# Redesigning a minibinder for an anti-sigma F factor antagonist

The target is an anti-sigma F factor antagonist from Sporomusaceae.

Target sequence: MKISTHVRKEYLVIRAEGEFDVHAADEFKQTVDNALETCGARNLALSFKGVTFIDSSGVGAILSRYKRVQQLGGEVVVMNLQPQVARVLELSGLFRLLKVYQSEKQAFEGA

Starting binder: SNSSEEEDEALLEEEVRRLKRSLQNFKKDVQEDFPENDGGGGSDDEIFREVVENVIKFFSRRLLEKLEKLRRQ

Predicted complex (target, then binder):
Amino acid sequence: MKISTHVRKEYLVIRAEGEFDVHAADEFKQTVDNALETCGARNLALSFKGVTFIDSSGVGAILSRYKRVQQLGGEVVVMNLQPQVARVLELSGLFRLLKVYQSEKQAFEGA
Amino acid sequence: SNSSEEEDEALLEEEVRRLKRSLQNFKKDVQEDFPENDGGGGSDDEIFREVVENVIKFFSRRLLEKLEKLRRQ
């Protein structure tokens, strides 16, 4: 999985591509932790336009980072989900914790 | 060819192993690092626990479906 980061409107934005599985979970967690320490943002935005697959390792990585961000007083949002990934997150119940947007524009420009 | 059927079974066995490992990693990430026994926190903690349980149920069901497929082969 390829991961990039940038900061927008007090969100650490994570853009990811590929399969979010056991091989990617540790890299994702380390990338998020390092970037949060460096950038000072408290909120996390997961832009998953290129993510084609997610398993329970990927879900666990999201949930563990959700708890860390929650402890900082921030929120976690997800966006650009492909239909098969959105269905996994929906059926596993993550949308009860995460706000869902179709795009970065909707997330950051909608009031 | 007979090798095609052996490859399909081997792929399914690998999928089962990956799903088992993936589910163990999930439990490690959310239960060991963030234990739920720190008391009756707010409703957000209750929803988080419910989501964790639902994730386990969802992926355990998928694991059982793959195990059933493997048993039929």

Nothing here has been measured: all structures and effects on binding are computed predictions.

## 1. Lys69 to Arg

The first candidate changes Lys69 to Arg, late in the binder's second helix, where the lysine has no lasting contact with the target. The change is predicted to be neutral. Arginine keeps the positive charge and finds no partner either, so the starting binder remains the best design so far.

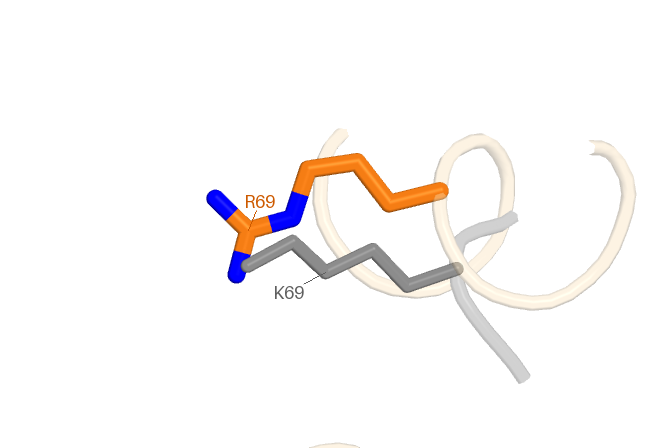
Lys69 to Arg, with the old side chain gray and the new one orange; target residues, blue in the close-ups, are too distant to be drawn here. Each close-up shows one of several predicted models, with close polar atoms joined by dashes; the discussion ignores those that don't recur across predictions.

## 2. Asp33 to Phe

Asp33, at the end of the binder's first helix, makes no steady contact with the target and is changed to Phe. The predicted outcome is a more stable complex, and this becomes the best design so far.

The new ring lies against the target's Ser64 and Lys67, taking over from the binder's neighboring Phe34. A lysine offers a long hydrocarbon stem, and a ring anchored on the helix may cover it better than one in the loop.

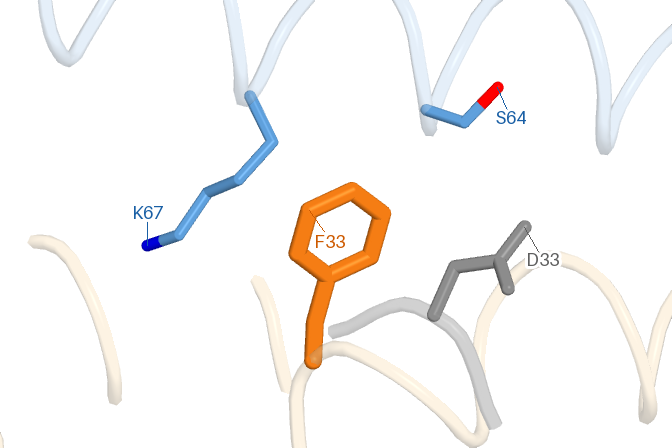
Asp33 to Phe beside the target's Ser64 and Lys67, with the old binder laid onto the new pose.

## 3. Ser22 to Met, Glu50 to Pro, Phe59 to His

In the binder's first helix, Ser22 touches the target's Asp55 and hydrogen-bonds with Ser56 and Ser57. In the second, Glu50 forms a salt bridge with the target's Arg96, and Phe59 rests on Asp55, Ser56 and Val59. They become Met, Pro and His, respectively.

Following these changes, predicted binding is sharply reduced, and the candidate is dropped. It has no reliable placement on the target, so there are no new contacts to interpret. Proline within a helix is an obvious suspect, but the effects cannot be separated.

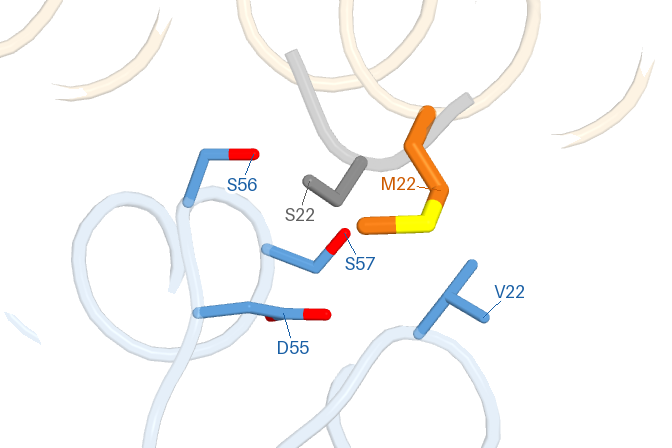
Ser22 to Met, with the target's Val22, Asp55, Ser56 and Ser57.

## 4. Asp29 to Ser

The binder's Asp29, in the first helix, makes a salt bridge with the target's Lys29 and touches Gly60. With Asp29 changed to Ser, the modelled grip stays about as it was, so the aspartate is retained.

Serine hydrogen-bonds to the same lysine and still meets Gly60, while the binder's Asn25 settles against the target's Ser57. A neutral polar partner seems enough here.

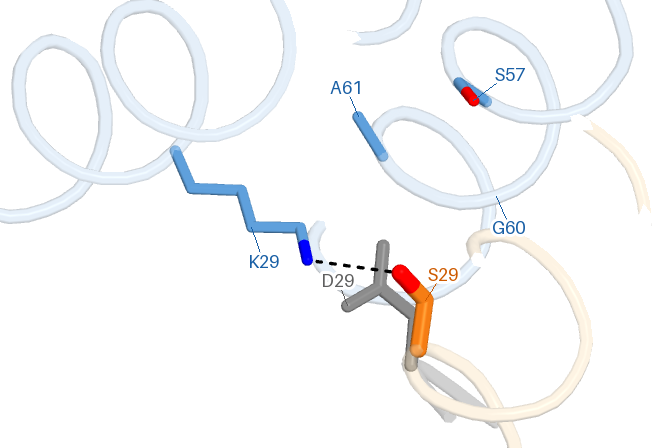
Asp29 to Ser, with the target's Lys29, Ser57, Gly60 and Ala61.

## 5. Asp44 to Glu

This candidate changes Asp44 to Glu at the start of the binder's second helix, where the aspartate just grazes the target's Gln70. Predicted affinity is neither gained nor lost, and the change is not kept. The longer side chain does hydrogen-bond to Gln70, but at the rim such a bond probably offers little more than water would.

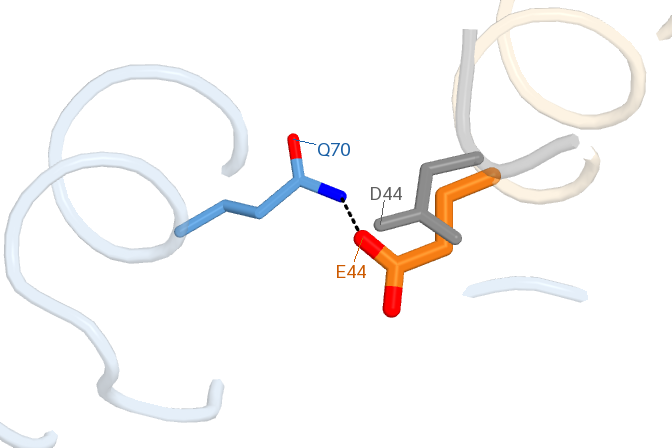
Asp44 to Glu, next to the target's Gln70.

## 6. Phe26 to Ile, Asp44 to Asn, Ile47 to Gln

Phe26, in the binder's first helix, covers Ser56, Val59, Gly60 and Leu63 along a target helix. Asp44 brushes the target's Gln70, and Ile47 leans on Arg96 and Leu97. They become Ile, Asn and Gln, respectively. Versus the best design so far, this is predicted to be a much weaker binder, and it is set aside.

Ile26 reaches only Ser56 and Gly60, and Asn44 has no steady partner. Gln47 stays against Leu97 and hydrogen-bonds to the backbone of Arg96. The binder's Arg21 and Ser22 also give up contacts. Losing the ring over the target's Val59 and Leu63 is a plausible cause, though it is not tested alone.

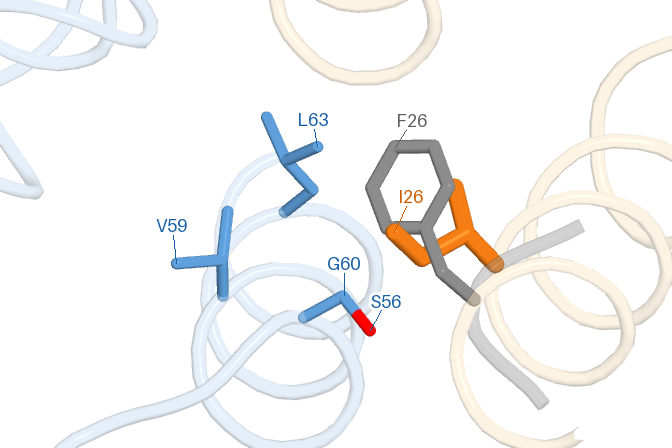
Phe26 to Ile, facing the target's Ser56, Val59, Gly60 and Leu63.

## 7. Phe59 to His

Here the binder's Phe59, which sits against the target's Asp55, Ser56 and Val59, is changed to His on its own. The prediction is a worse binder, so Phe59 stays. Histidine keeps only the contact with Ser56. In this setting, the smaller, more polar ring apparently gains nothing to offset the lost packing.

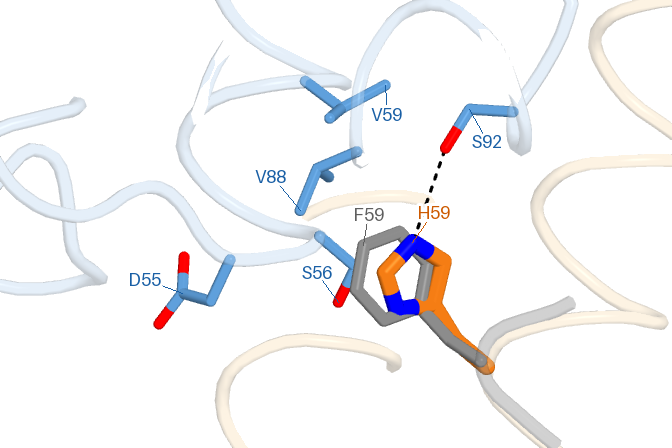
Phe59 to His, among the target's Asp55, Ser56, Val59, Val88 and Ser92.

## 8. Val55 to Ala

Val55, in the binder's second helix, touches the target's Val59 and Ser92 and is trimmed to Ala. The computed stability of the complex is essentially unchanged, and the candidate is not adopted.

Alanine keeps only Ser92, and the binder's Val51 loses the target's Leu63. However, Phe59 now extends to the target's Val88 and Ser92, so lost and gained packing may roughly cancel.

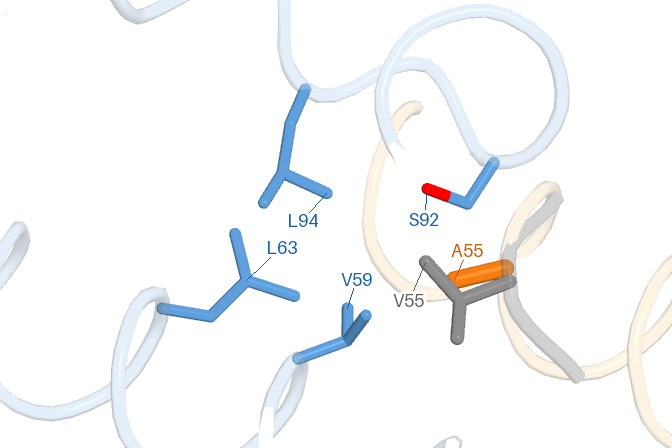
Val55 to Ala, with the target's Val59, Leu63, Ser92 and Leu94.

## 9. Asn25 to Leu, Val55 to Ala, Arg62 to Ile

Asn25, in the binder's first helix, only skims the target's Val22 and Ser57, and becomes Leu. Val55, against the target's Val59 and Ser92, again becomes Ala. Arg62, further along the second helix, grazes the target's Val88 and becomes Ile. Predicted binding is enhanced, and all three changes carry forward in the new best design so far.

Leu25 now nestles against Val22 and Ser57, while Ile62 makes no lasting contact. Ala55 brings the same rearrangement as before, with Phe59 reaching Val88 and Ser92, and the binder's Ser22 loses its side-chain hydrogen bond to Ser56. Because Ala55 alone was neutral, the nonpolar cover from Leu25 is an attractive explanation, but Ile62 or the combination could equally matter.

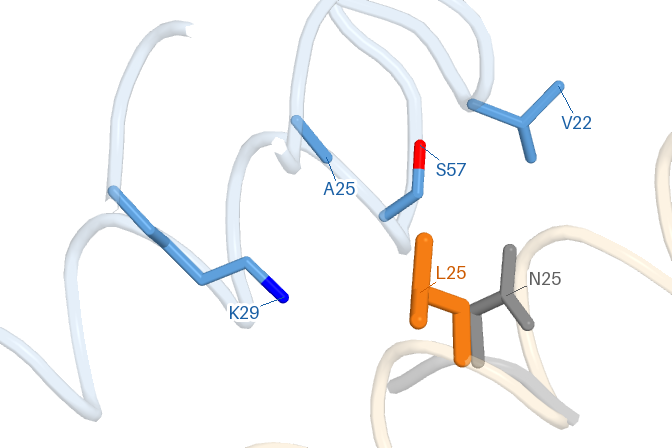
Asn25 to Leu, near the target's Val22, Ala25, Lys29 and Ser57.

## 10. Ser22 to Gly, Asn54 to Gln, Phe59 to His

The binder's Ser22 hydrogen-bonds to the target's Asp55 and, through its backbone, to Ser56. Asn54, in the second helix, bonds to the backbone of the target's Leu91 and Ser92. Phe59 now spans Asp55, Ser56, Val59, Val88 and Ser92. With the three changed to Gly, Gln and His, respectively, the predicted hold on the target is about the same, and none is kept.

Gly22 preserves the backbone bond, which needs no side chain. Gln54 keeps the bond to Leu91 and lies along Ser92 and Gly93. His59 touches Ser56 and hydrogen-bonds to Ser92, which may compensate for its reduced packing.

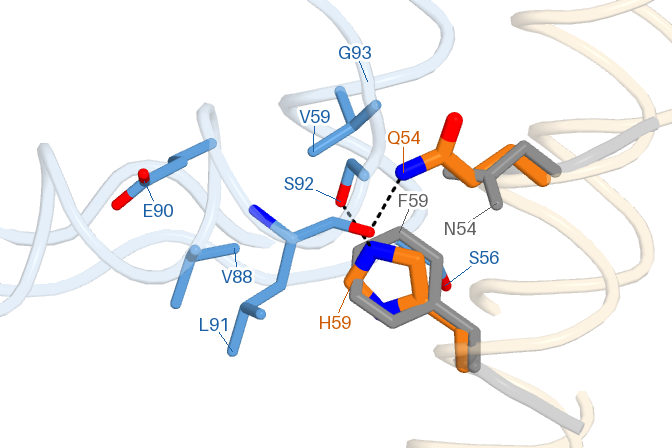
Phe59 to His and Asn54 to Gln, with target residues including Ser56, Val59, Val88, Leu91, Ser92 and Gly93.

## 11. Phe59 to Leu

This candidate changes the binder's Phe59 to Leu, replacing the ring that stretches from the target's Asp55, Ser56 and Val59 to Val88 and Ser92. As a result, predicted affinity is lost, and Phe59 stays.

Leucine reaches only Ser56 and Val59, and the backbone hydrogen bonds from the binder's Ser22 and Leu23 to Ser56 disappear. Hydrophobicity alone seems insufficient to bridge this site.

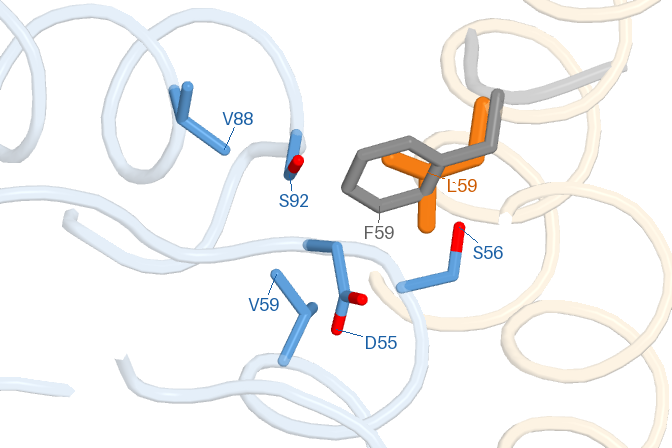
Phe59 to Leu, with the target's Asp55, Ser56, Val59, Val88 and Ser92.

## 12. Phe59 to His

Phe59 to His is tried alone again, now in the binder carrying Ala55, where the phenyl ring contacts the target's Val88 and Ser92 as well as Asp55, Ser56 and Val59. Versus the best design so far, this is predicted to be an equally good binder, and it is not adopted.

His59 touches Ser56 and makes the hydrogen bond to Ser92 that was absent in candidate 7. Perhaps the smaller neighbor at binder position 55 lets it get there. The same change can evidently have different costs in different surroundings.

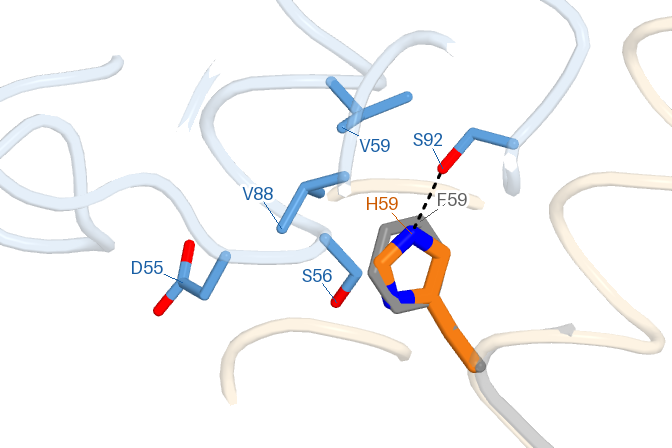
Phe59 to His, shown with the target's Asp55, Ser56, Val59, Val88 and Ser92.

## 13. Asn54 to Gln

The binder's Asn54, whose amide bonds to the backbone of the target's Leu91 and Ser92, is lengthened to Gln. This is predicted to be a neutral change, and Asn54 remains. Glutamine holds on to Leu91 and trades the Ser92 bond for packing against Ser92 and Gly93, apparently an even exchange.

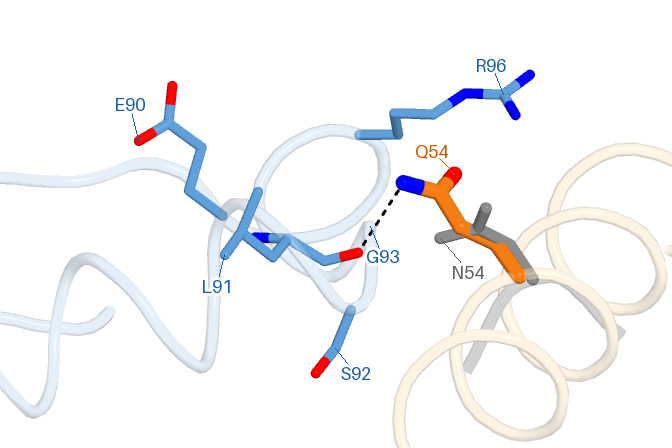
Asn54 to Gln, beside the target's Glu90, Leu91, Ser92, Gly93 and Arg96.

## 14. Ser22 to Gly, Pro35 to Lys, Val52 to Thr

The binder's Ser22, hydrogen-bonded to the target's Asp55 and Ser56, becomes Gly. Pro35, in the connecting loop and without a steady target contact, becomes Lys. Val52, in the second helix and only brushing the target's Leu63, becomes Thr. The predicted outcome is a greatly destabilized complex, and the candidate is discarded.

Gly22 keeps its backbone bond, while Lys35 and Thr52 engage the target no more than their predecessors. Elsewhere, the binder's Leu25 loses the target's Val22 and Ser57, and Asp29 loses its packing against Lys29. Gly22 was tolerated in candidate 10, so the other changes may disturb the binder's own fold, but the contacts do not settle the cause.

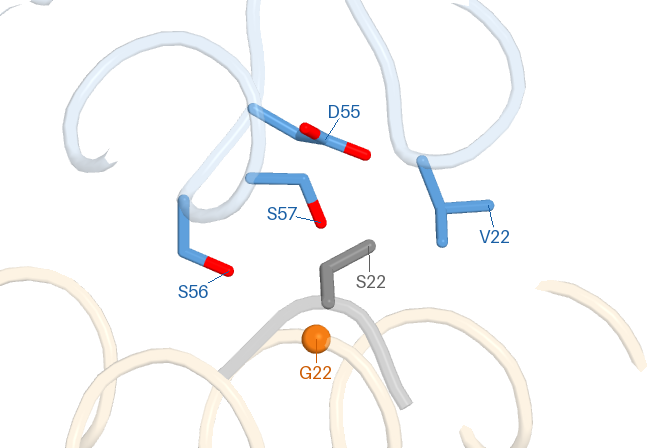
Ser22 to Gly, with the target's Val22, Asp55, Ser56 and Ser57.

## 15. Phe59 to Ile

The binder's Phe59, lying across the target's Asp55, Ser56, Val59, Val88 and Ser92, is changed to Ile. Predicted binding is greatly reduced, so the phenylalanine stays.

Isoleucine touches only Ser56, and the side-chain hydrogen bond of the binder's Ser22 moves from Asp55 to Ser56. Branched close to the backbone, isoleucine probably lacks the reach of phenylalanine, and it cannot compensate with a hydrogen bond as histidine can.

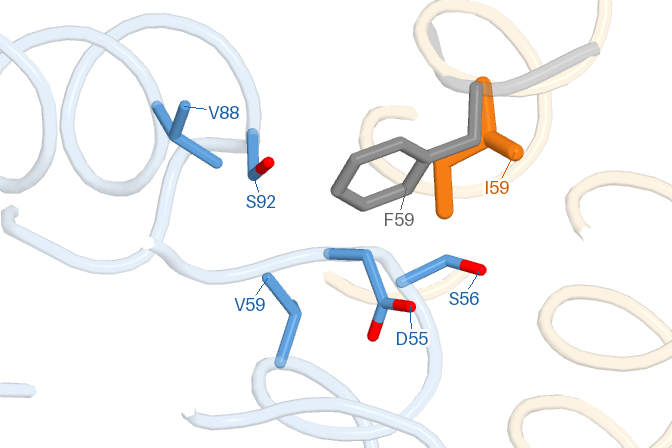
Phe59 to Ile, set against the target's Asp55, Ser56, Val59, Val88 and Ser92.

## 16. Phe26 to Tyr, Val52 to Gly, Ala55 to Arg

The binder's Phe26, covering the target's Ser56, Val59, Gly60 and Leu63, becomes Tyr. Val52, at the edge of Leu63, becomes Gly, and Ala55, against the target's Ser92, becomes Arg. The modelled grip is severely loosened, and the candidate is dropped.

No dependable pose emerges. Arginine could crowd a tight site, glycine could weaken the helix, and the tyrosine hydroxyl could be buried without a partner, but none is tested separately.

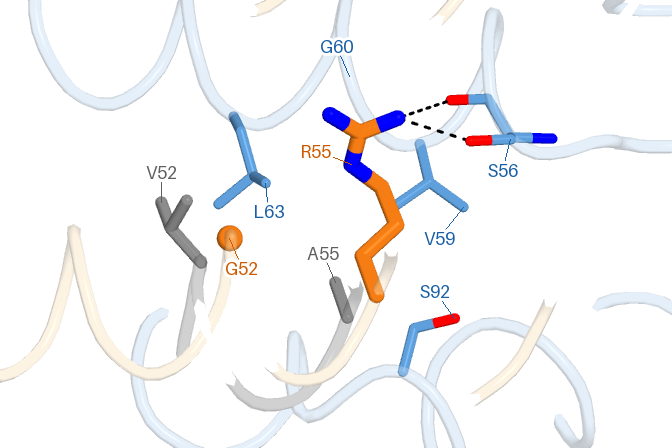
Ala55 to Arg and Val52 to Gly, with the target's Ser56, Val59, Gly60, Leu63 and Ser92.

## What this target wants from a binder

The best design overall is candidate 9, which differs from the start by Asn25 to Leu, Asp33 to Phe, Val55 to Ala and Arg62 to Ile. It is predicted to bind far better than the starting binder, with a confidently modelled interface.

Final binder: SNSSEEEDEALLEEEVRRLKRSLQLFKKDVQEFFPENDGGGGSDDEIFREVVENAIKFFSRILLEKLEKLRRQ

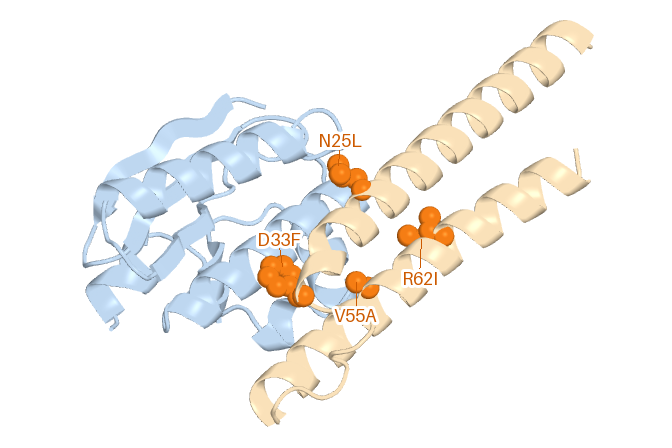
The whole final complex, with the target pale blue, the binder pale orange and the side chains that differ from the start as orange spheres.

The predictions favor aromatic cover along the target helix running from Ser56 to Arg68, supplied by the binder's Phe26, Phe33, Phe48 and Phe59. Phe33, against the target's Ser64, Lys67 and Arg68, is the only improvement isolated to a single change. Binder position 59 does best with a ring: Phe, or His when it can bond to the target's Ser92. The binder's Ile47, Val51 and Phe58 extend the nonpolar surface over the target's Leu91 to Leu97. Leu at binder position 25 belongs to an improved combination, and either Ala or Val fits at 55.

The polar contacts that were varied look more forgiving. Binder position 29 accepts Asp or Ser, and 54 accepts Asn or Gln against the target's backbone. The best design also keeps backbone bonds from its residues 22 and 23 to the target's Ser56, and salt bridges from Glu32, Asp45 and Glu50 to the target's Arg68, Lys67 and Arg96, respectively.

The predictions argue against Leu and especially Ile at binder position 59. With less certainty, since these changes came in groups, they also discourage replacing Phe26 or Val52, putting proline in the second helix, or placing a bulky charged side chain at binder position 55.